The starting design is a nanobody that sits against a galectin from Polarella glacialis, covering a loop and the neighbouring strands.

Target sequence: MKSGRVYRWALVIEQVNRERPEIQFGIQGTNFEHPWRLVTTTRCSRSRDADERWTRRPGGDRQIQEHDVVHLELDFRESQGELRMAINTEPFEIVFREIPTARPVMPTVMLGGHGSRVRVQATSRFSNDP

Starting nanobody: QVQLVESGGALVQPGGSLRLSCAASGFTSTDLLFRWYRQAPGKEREWVAGMDVEFDLTSYEDSVKGRFTISRDDARNTVYLQMNSLKPEDTAVYYCNVTDEEEYWGQGTQVTVSS

Predicted structure:
Amino acid sequence: MKSGRVYRWALVIEQVNRERPEIQFGIQGTNFEHPWRLVTTTRCSRSRDADERWTRRPGGDRQIQEHDVVHLELDFRESQGELRMAINTEPFEIVFREIPTARPVMPTVMLGGHGSRVRVQATSRFSNDP
Amino acid sequence: QVQLVESGGALVQPGGSLRLSCAASGFTSTDLLFRWYRQAPGKEREWVAGMDVEFDLTSYEDSVKGRFTISRDDARNTVYLQMNSLKPEDTAVYYCNVTDEEEYWGQGTQVTVSS
């Protein structure tokens, strides 16, 4: 993903392993670092953004569950990038700020066990060619 | 040329029902995301329900789940919010929102639940 663009994709959570239910997702850098990563079981970040705003989701609130669709939007149009997330038809919320725009990143998904299944899908609602 | 027109807001007693309508026109895309929001006096606007045509999804905010139902009339390009078992805390201005590449808002329709 490159600067000056907006990238959109969706994760369709088709099946979740009951013993290892966590699914991690987000964007990663070129050296296998995952500094911009979320976990489905708590909607909590494993990383802080610069202002710590998105890490405040309490445990016990709505988790991302089997059959949910997680929409992701990476906005590189400004001097600093933002990653936004929406579950199903909920509004987008910013989950990471101040993402460097000069560095290539790519979508990532990590499964907790063999029984989990996620489909990664480009969304047709928004243009991928700015 | 895009227009969203809400209707159906009224004064009702607790436990009553209402059906809100949102007539959408001027859209060129067919994969629209329809949402209902509400704003009570002195509060921020909050999401209530949504329908995503692309993924064939409906979803609801927890406090309305089981009481509210979003639906669509394909022939009329109209989205509805059926509101049952209404409570005083449901009192708000209800807004229709439609998203394709841009976000569009209606003017709102007032719902008042009072004995």

All structures and binding outcomes here come from computation, and none is measured experimentally. Numbering is sequential along each chain, with no antibody scheme.

The target loop from Asn88 to Phe92 meets much of the binder. The binder's Arg35, Trp47, Gly50 and Ser59 hydrogen-bond to Thr89, while its Leu33 rests on that residue and its Tyr37 on Pro91. On the target's strands, binder Phe55 covers a largely nonpolar patch, binder Asp52 and Glu54 form salt bridges with Arg125, and binder Asp31 bonds to Ser124 and Arg125.

Each step mutates the parent, the best design so far. All mutations are in the binder.

## Step 1: CDR1 and CDR2 together

With p.Leu33Pro/p.Arg35Glu/p.Glu54Arg/p.Leu57Ile, the design is far less likely to bind, by the model. No reliable pose emerges. In the parent, these positions touch the target's Val69, Asn88, Thr89, Glu90 and Arg125. Both charge reversals could introduce repulsion, and proline could distort a strand, but their effects cannot be separated.

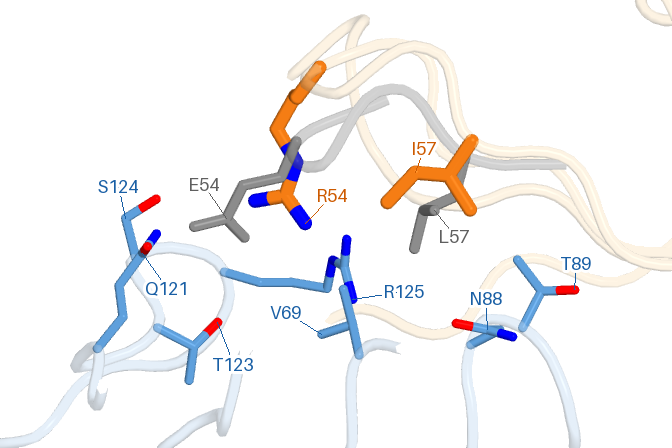
Mutations p.Glu54Arg/p.Leu57Ile on the parent's pose near target Val69, Asn88 and Arg125, with old side chains gray, new ones orange and target residues blue. In every panel, a dashed line is a polar contact in that particular model; some don't hold up in repeat predictions, and the text doesn't count them.

## Step 2: An amide at 35

The mutation p.Arg35Asn is predicted to diminish binding greatly. The parent's CDR1 arginine hydrogen-bonds to the backbone of target Thr89 and Glu90, whereas the variant cannot be placed with confidence. Asparagine can also donate hydrogen bonds, but it is uncharged and probably too short to reach.

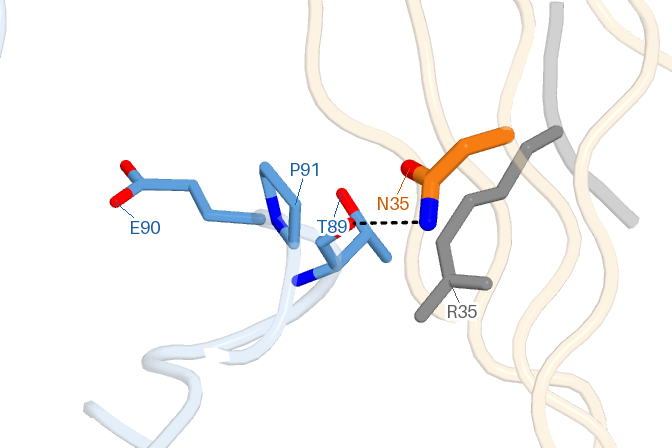
Mutation p.Arg35Asn beside target Thr89, Glu90 and Pro91.

## Step 3: An amide at 50

Introducing p.Gly50Asn in CDR2 gives a much poorer predicted binder. The glycine bonds through its backbone to target Thr89, and the variant has no dependable pose. Where two chains approach this closely, there may be no room for a side chain.

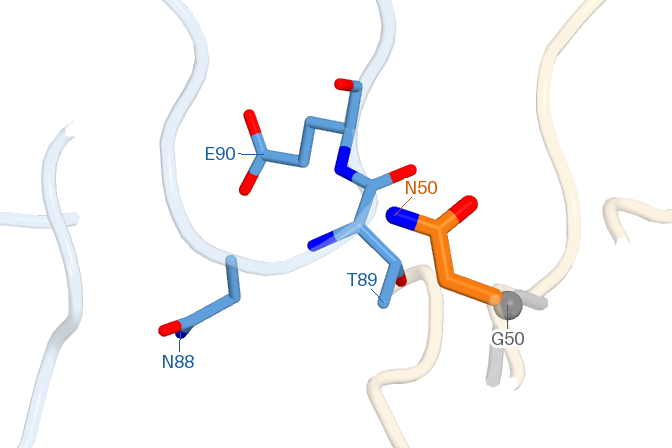
Mutation p.Gly50Asn on the parent's pose, near target Asn88, Thr89 and Glu90.

## Step 4: Around positions 31 and 54

Predicted binding is about the same after p.Thr30Asp/p.Asp31Asn/p.Val53Ile/p.Glu54Pro, and the parent is retained. Binder Asn31 only grazes target Thr123 and Ser124, and Pro54 gives up the salt bridge to target Arg125. Positions 30 and 53 make no lasting contact before or after. Binder Asp52 gains a hydrogen bond to target His71, which may offset the losses.

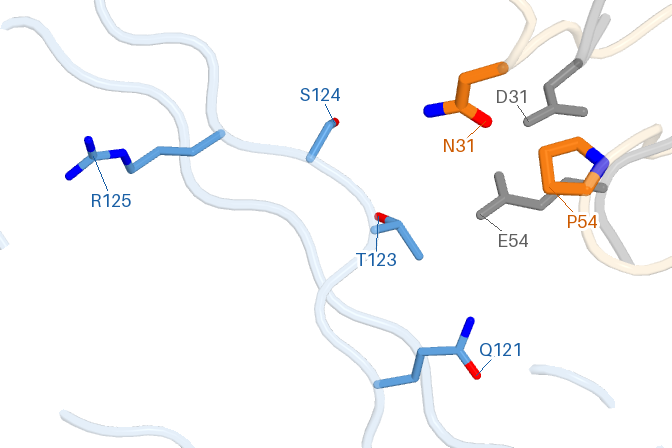
Mutations p.Asp31Asn/p.Glu54Pro near target Thr123, Ser124 and Arg125.

## Step 5: A ring at 50

The p.Gly50His variant is expected to be a far weaker binder. The model finds no convincing arrangement to replace the one in which glycine bonds to target Thr89. A rigid imidazole ring plausibly crowds the loop.

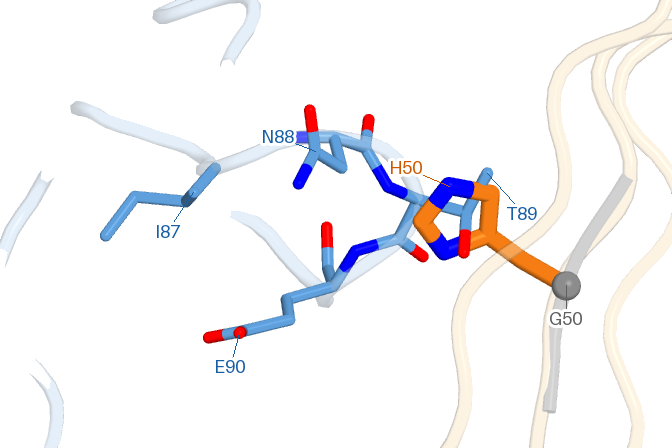
Mutation p.Gly50His on the parent's pose, beside target Ile87 to Glu90.

## Step 6: Glutamine at 50

With p.Gly50Gln, the design is a poorer predicted binder, though the drop is smaller than with asparagine or histidine. Its pose is again uncertain. Glutamine's flexibility may soften the crowding near target Thr89, but glycine outperforms all three.

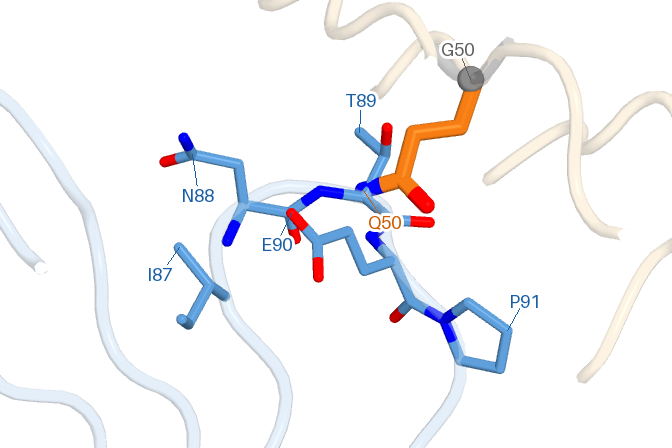
Mutation p.Gly50Gln on the parent's pose, beside target Ile87 to Pro91.

## Step 7: An amide at 31

On its own, p.Asp31Asn is predicted to boost binding, and the variant becomes the parent. This CDR1 change removes a negative charge while preserving size. The aspartate bonded to target Ser124 and Arg125, yet the asparagine has no persistent contact. The contacts therefore do not explain the gain, although they suggest those bonds are dispensable.

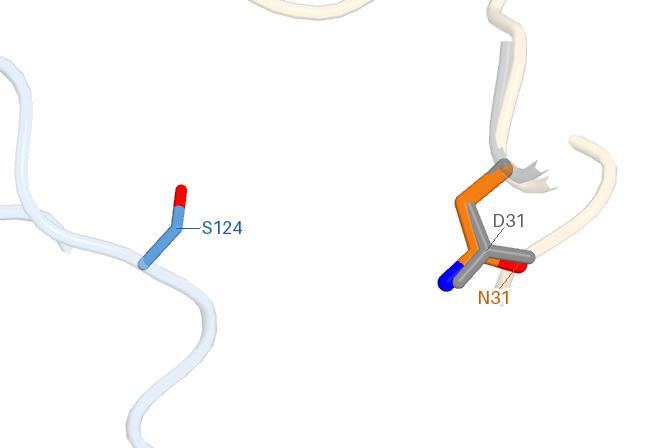
Mutation p.Asp31Asn near target Ser124.

## Step 8: CDR2 and CDR3 together

The combination p.Glu54Leu/p.Leu57Val/p.Thr99Gln/p.Asp100Ser is expected to be a stronger binder and is carried forward. In the parent, Glu54 now simply lies against target Thr123, and leucine does the same without a charge. Val57 keeps the contact with target Asn88 but loses Val69.

In CDR3, positions 99 and 100 previously had no stable contact. Now Gln99 rests against target Arg8, and the backbones of Ser100 and Glu101 bond to it. Binder Asp52 also gains a bond to target His71. Engaging CDR3 may be what helps, but no single mutation can take the credit.

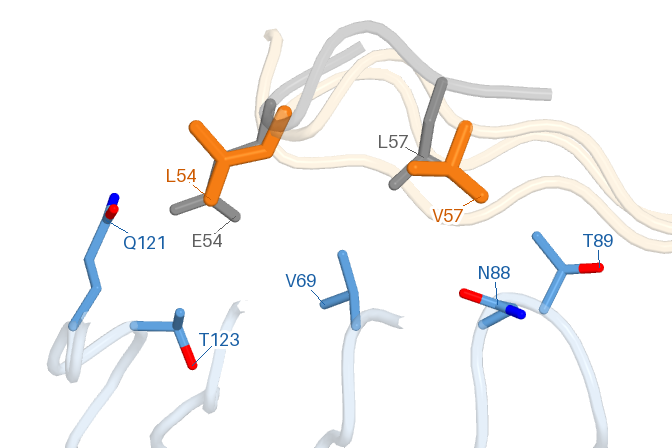
Mutations p.Glu54Leu/p.Leu57Val near target Val69, Asn88 and Thr123.

## Step 9: All three CDRs

The model rates p.Leu33Thr/p.Gly50Asn/p.Met51Thr/p.Glu101Trp as less likely to bind. The nanobody adopts a different pose. Thr33 bonds to the target's Asn88 and Thr89 and touches Val69, Asn50 trades Thr89 for the backbone of His67, and Thr51 loses a faint contact with Thr89. Position 101 leaves target Arg8 and Phe126 for Glu90 and Pro91. The shift is consistent with crowding at position 50, though other mutations may contribute.

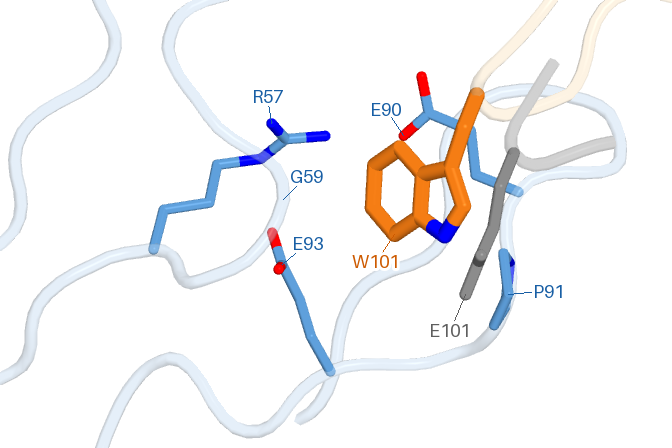
Mutation p.Glu101Trp, with the old binder laid onto the new pose, near target Arg57, Glu90 and Pro91.

## Step 10: Branching at 33

The single change p.Leu33Ile makes a better predicted binder, which takes over as parent. Leucine touches target Thr89, while isoleucine touches both Thr89 and His71. The two are equally large and nonpolar, so branching closer to the backbone probably gives the better fit.

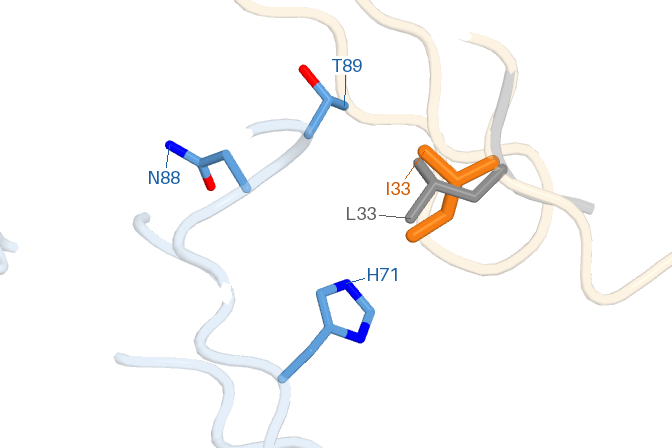
Mutation p.Leu33Ile beside target His71, Asn88 and Thr89.

## Step 11: An acid at 35

Binding is predicted to diminish sharply with p.Arg35Asp. Arginine's bonds to the backbone of target Thr89 and Glu90 give way to an unresolved pose. Aspartate is short, cannot donate hydrogen bonds to carbonyls and may repel Glu90. As in step 2, a long donor seems necessary.

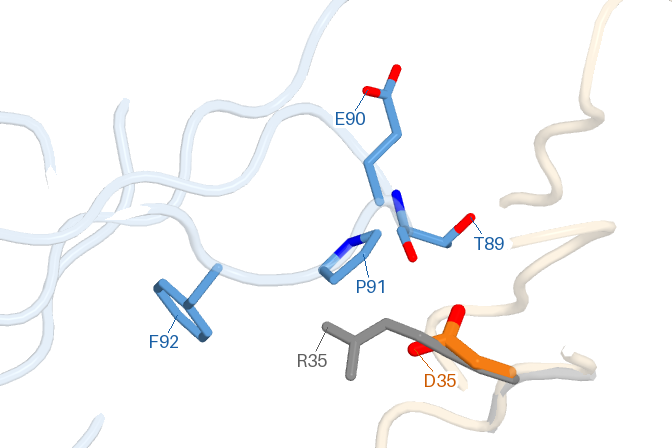
Mutation p.Arg35Asp on the parent's pose, near target Thr89 to Phe92.

## Step 12: An acid at 99

The mutation p.Gln99Asp leaves predicted binding essentially unchanged and is not kept. In the current parent, Gln99 lies against target Phe92. Aspartate instead forms a salt bridge with target Arg8, while binder Ser100 and Glu101 lose their backbone bonds to it. One way of holding the arginine apparently replaces another.

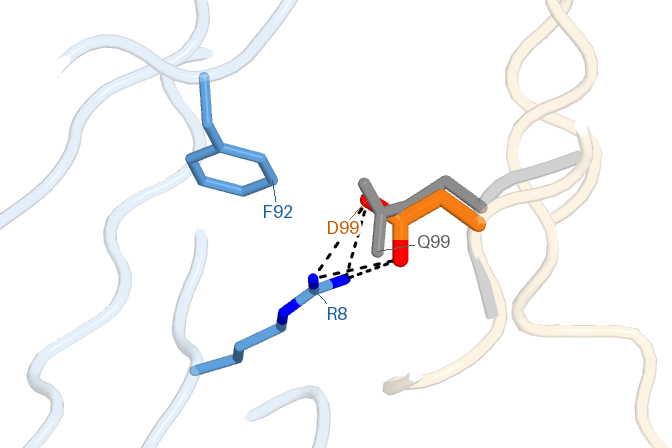
Mutation p.Gln99Asp with target Arg8 and Phe92.

## Step 13: Leucine at 59

With p.Ser59Leu, the design is expected to be a much weaker binder. The CDR2 serine hydrogen-bonds to both the backbone and side chain of target Thr89, and the variant finds no trustworthy pose. Leucine lacks the hydroxyl and adds bulk, and either could matter.

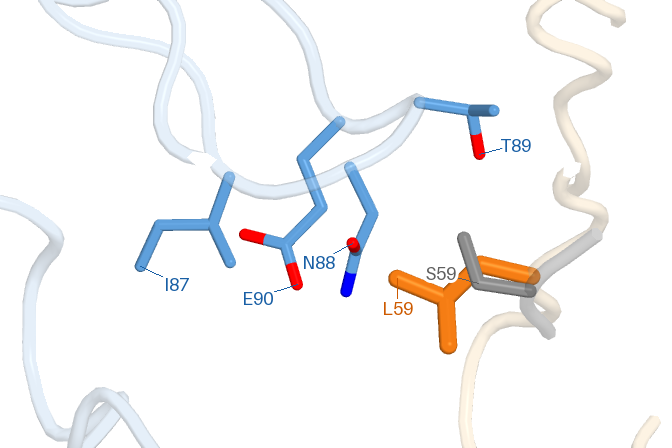
Mutation p.Ser59Leu beside target Asn88, Thr89 and Glu90.

## Step 14: Positions 33, 52, 54 and 57

Together, p.Ile33Leu/p.Asp52Ser/p.Leu54Ile/p.Val57Thr make the design much less likely to bind, by the model. No pose is well supported. In the parent, Ile33 and Asp52 both engage target His71, while Leu54 touches Thr123 and Val57 touches Asn88. Disturbing both partners of His71 may be costly, but this remains an inference.

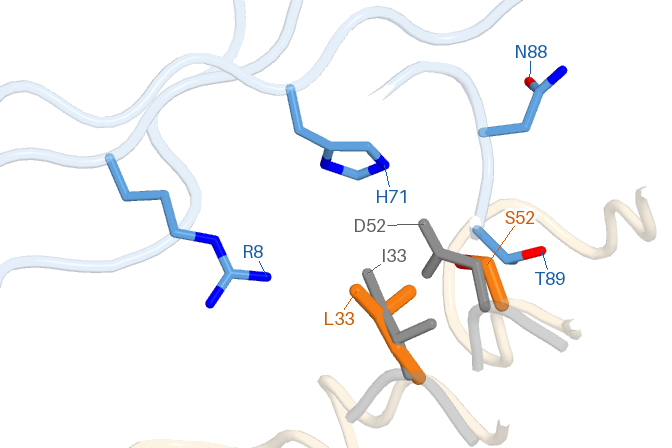
Mutations p.Ile33Leu/p.Asp52Ser near target Arg8, His71 and Thr89.

## Step 15: Charges in CDR1 and CDR3

The set p.Ser29Asp/p.Gln99Thr/p.Ser100Asp/p.Glu102Gly yields a poorer predicted binder. Asp29 newly brushes target Ser124, Thr99 still touches Phe92, and Asp100 keeps the backbone bond to Arg8. Position 102 stays out of steady contact. Binder Glu101 loses its bond to target Arg8, so a looser CDR3 may explain the decline.

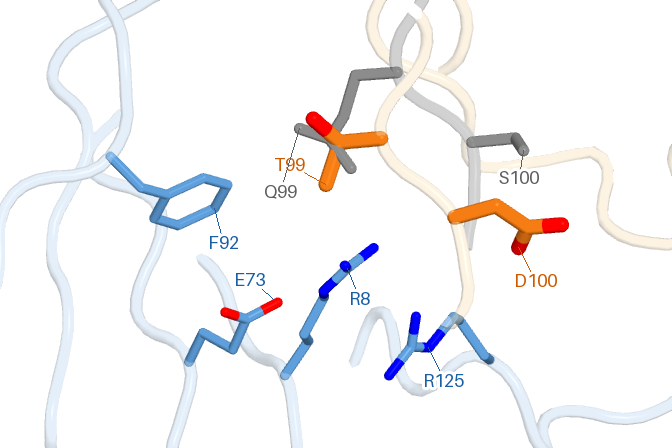
Mutations p.Gln99Thr/p.Ser100Asp near target Arg8, Phe92 and Arg125.

## Step 16: A base at 100

The p.Ser100Arg variant is about as likely to bind as the parent, by the model, so serine stays. Both residues bond to target Arg8 through their backbone, which probably explains why such different side chains are tolerated.

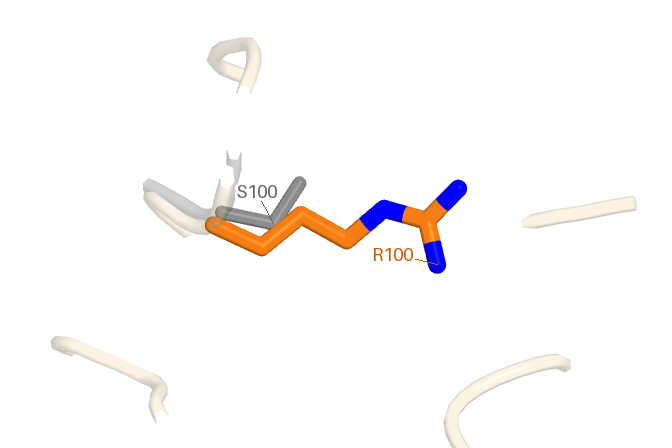
Mutation p.Ser100Arg, with no target residue close enough to be drawn.

## Step 17: Positions 52, 54, 59 and 100

A far poorer predicted binder results from p.Asp52Ser/p.Leu54Ile/p.Ser59Met/p.Ser100Lys. The parent's residues contact target His71, Thr123, Thr89 and Arg8, respectively, but the variant cannot be positioned reliably. Losing the hydroxyl at 59 echoes step 13, and the changes at 52 and 54 repeat step 14, so several causes are possible.

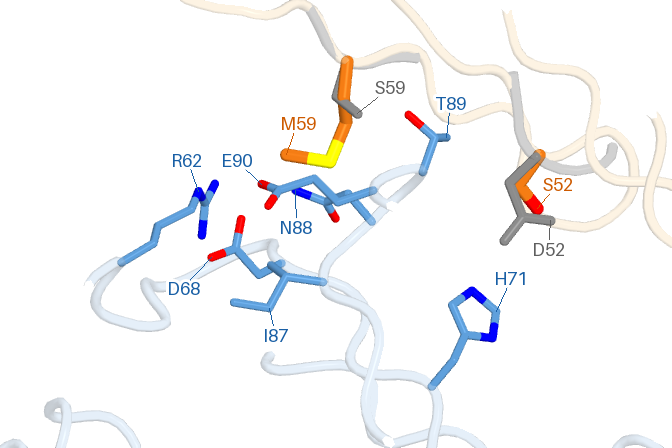
Mutations p.Asp52Ser/p.Ser59Met on the parent's pose, near target His71, Asn88 and Thr89.

## Step 18: Leucine at 55

The CDR2 mutation p.Phe55Leu is predicted to diminish binding. Phenylalanine spans the target's Ala10, Val12, Val69, His71, Gln121 and Thr123, whereas leucine reaches only Val69. Binder Glu101 also loses its bond to target Arg8. New links from binder Asn31, Gly50 and Glu102 to target Ser124, Thr89 and Arg77, respectively, apparently cannot replace the broad aromatic surface.

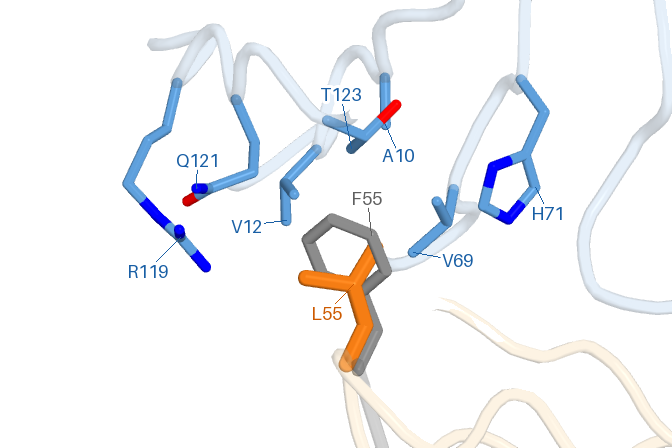
Mutation p.Phe55Leu over target Ala10, Val12, Val69, His71 and Gln121.

## The resulting design

The best design is the one from step 10, carrying p.Asp31Asn/p.Leu33Ile/p.Glu54Leu/p.Leu57Val/p.Thr99Gln/p.Asp100Ser. It is expected to be a far stronger binder than the start, and its interface is modelled with confidence. In this complex, binder Asn31 bonds to the backbone of target Thr123.

Final nanobody: QVQLVESGGALVQPGGSLRLSCAASGFTSTNLIFRWYRQAPGKEREWVAGMDVLFDVTSYEDSVKGRFTISRDDARNTVYLQMNSLKPEDTAVYYCNVQSEEEYWGQGTQVTVSS

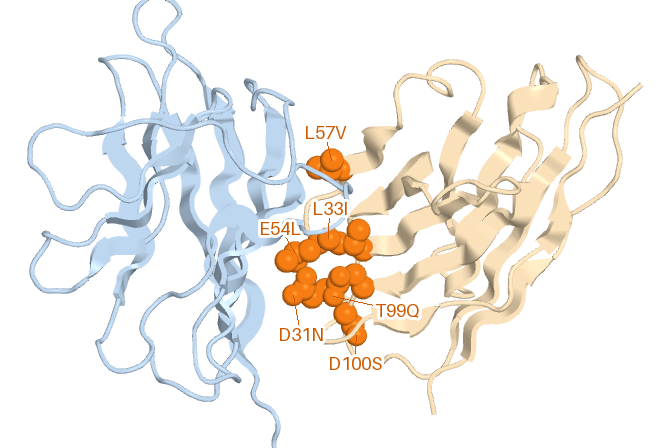
The whole final complex, with the target pale blue, the binder pale orange and side chains that differ from the start as orange spheres.

## What this target wants

At the target loop around Thr89, the predictions favor binder Arg35 as a long hydrogen-bond donor, Ser59 as a small hydroxyl, and Gly50 with no side chain. Framework Tyr37 and Trp47 add aromatic packing, though neither is varied here.

On the target's strands, they favor binder Phe55 across the nonpolar patch and Ile33 between His71 and Thr89. Binder Asp52, Leu54 and Val57 fit the preferred design but are never tested alone. CDR3 holds target Arg8 through its backbone, with some side-chain freedom at 99 and 100. Neutral Asn31 is preferred to aspartate, and salt bridges to target Arg125 appear unnecessary.

The predictions argue against short or acidic residues at binder position 35, added bulk at 50, large nonpolar residues at 59, and a smaller aliphatic side chain at 55.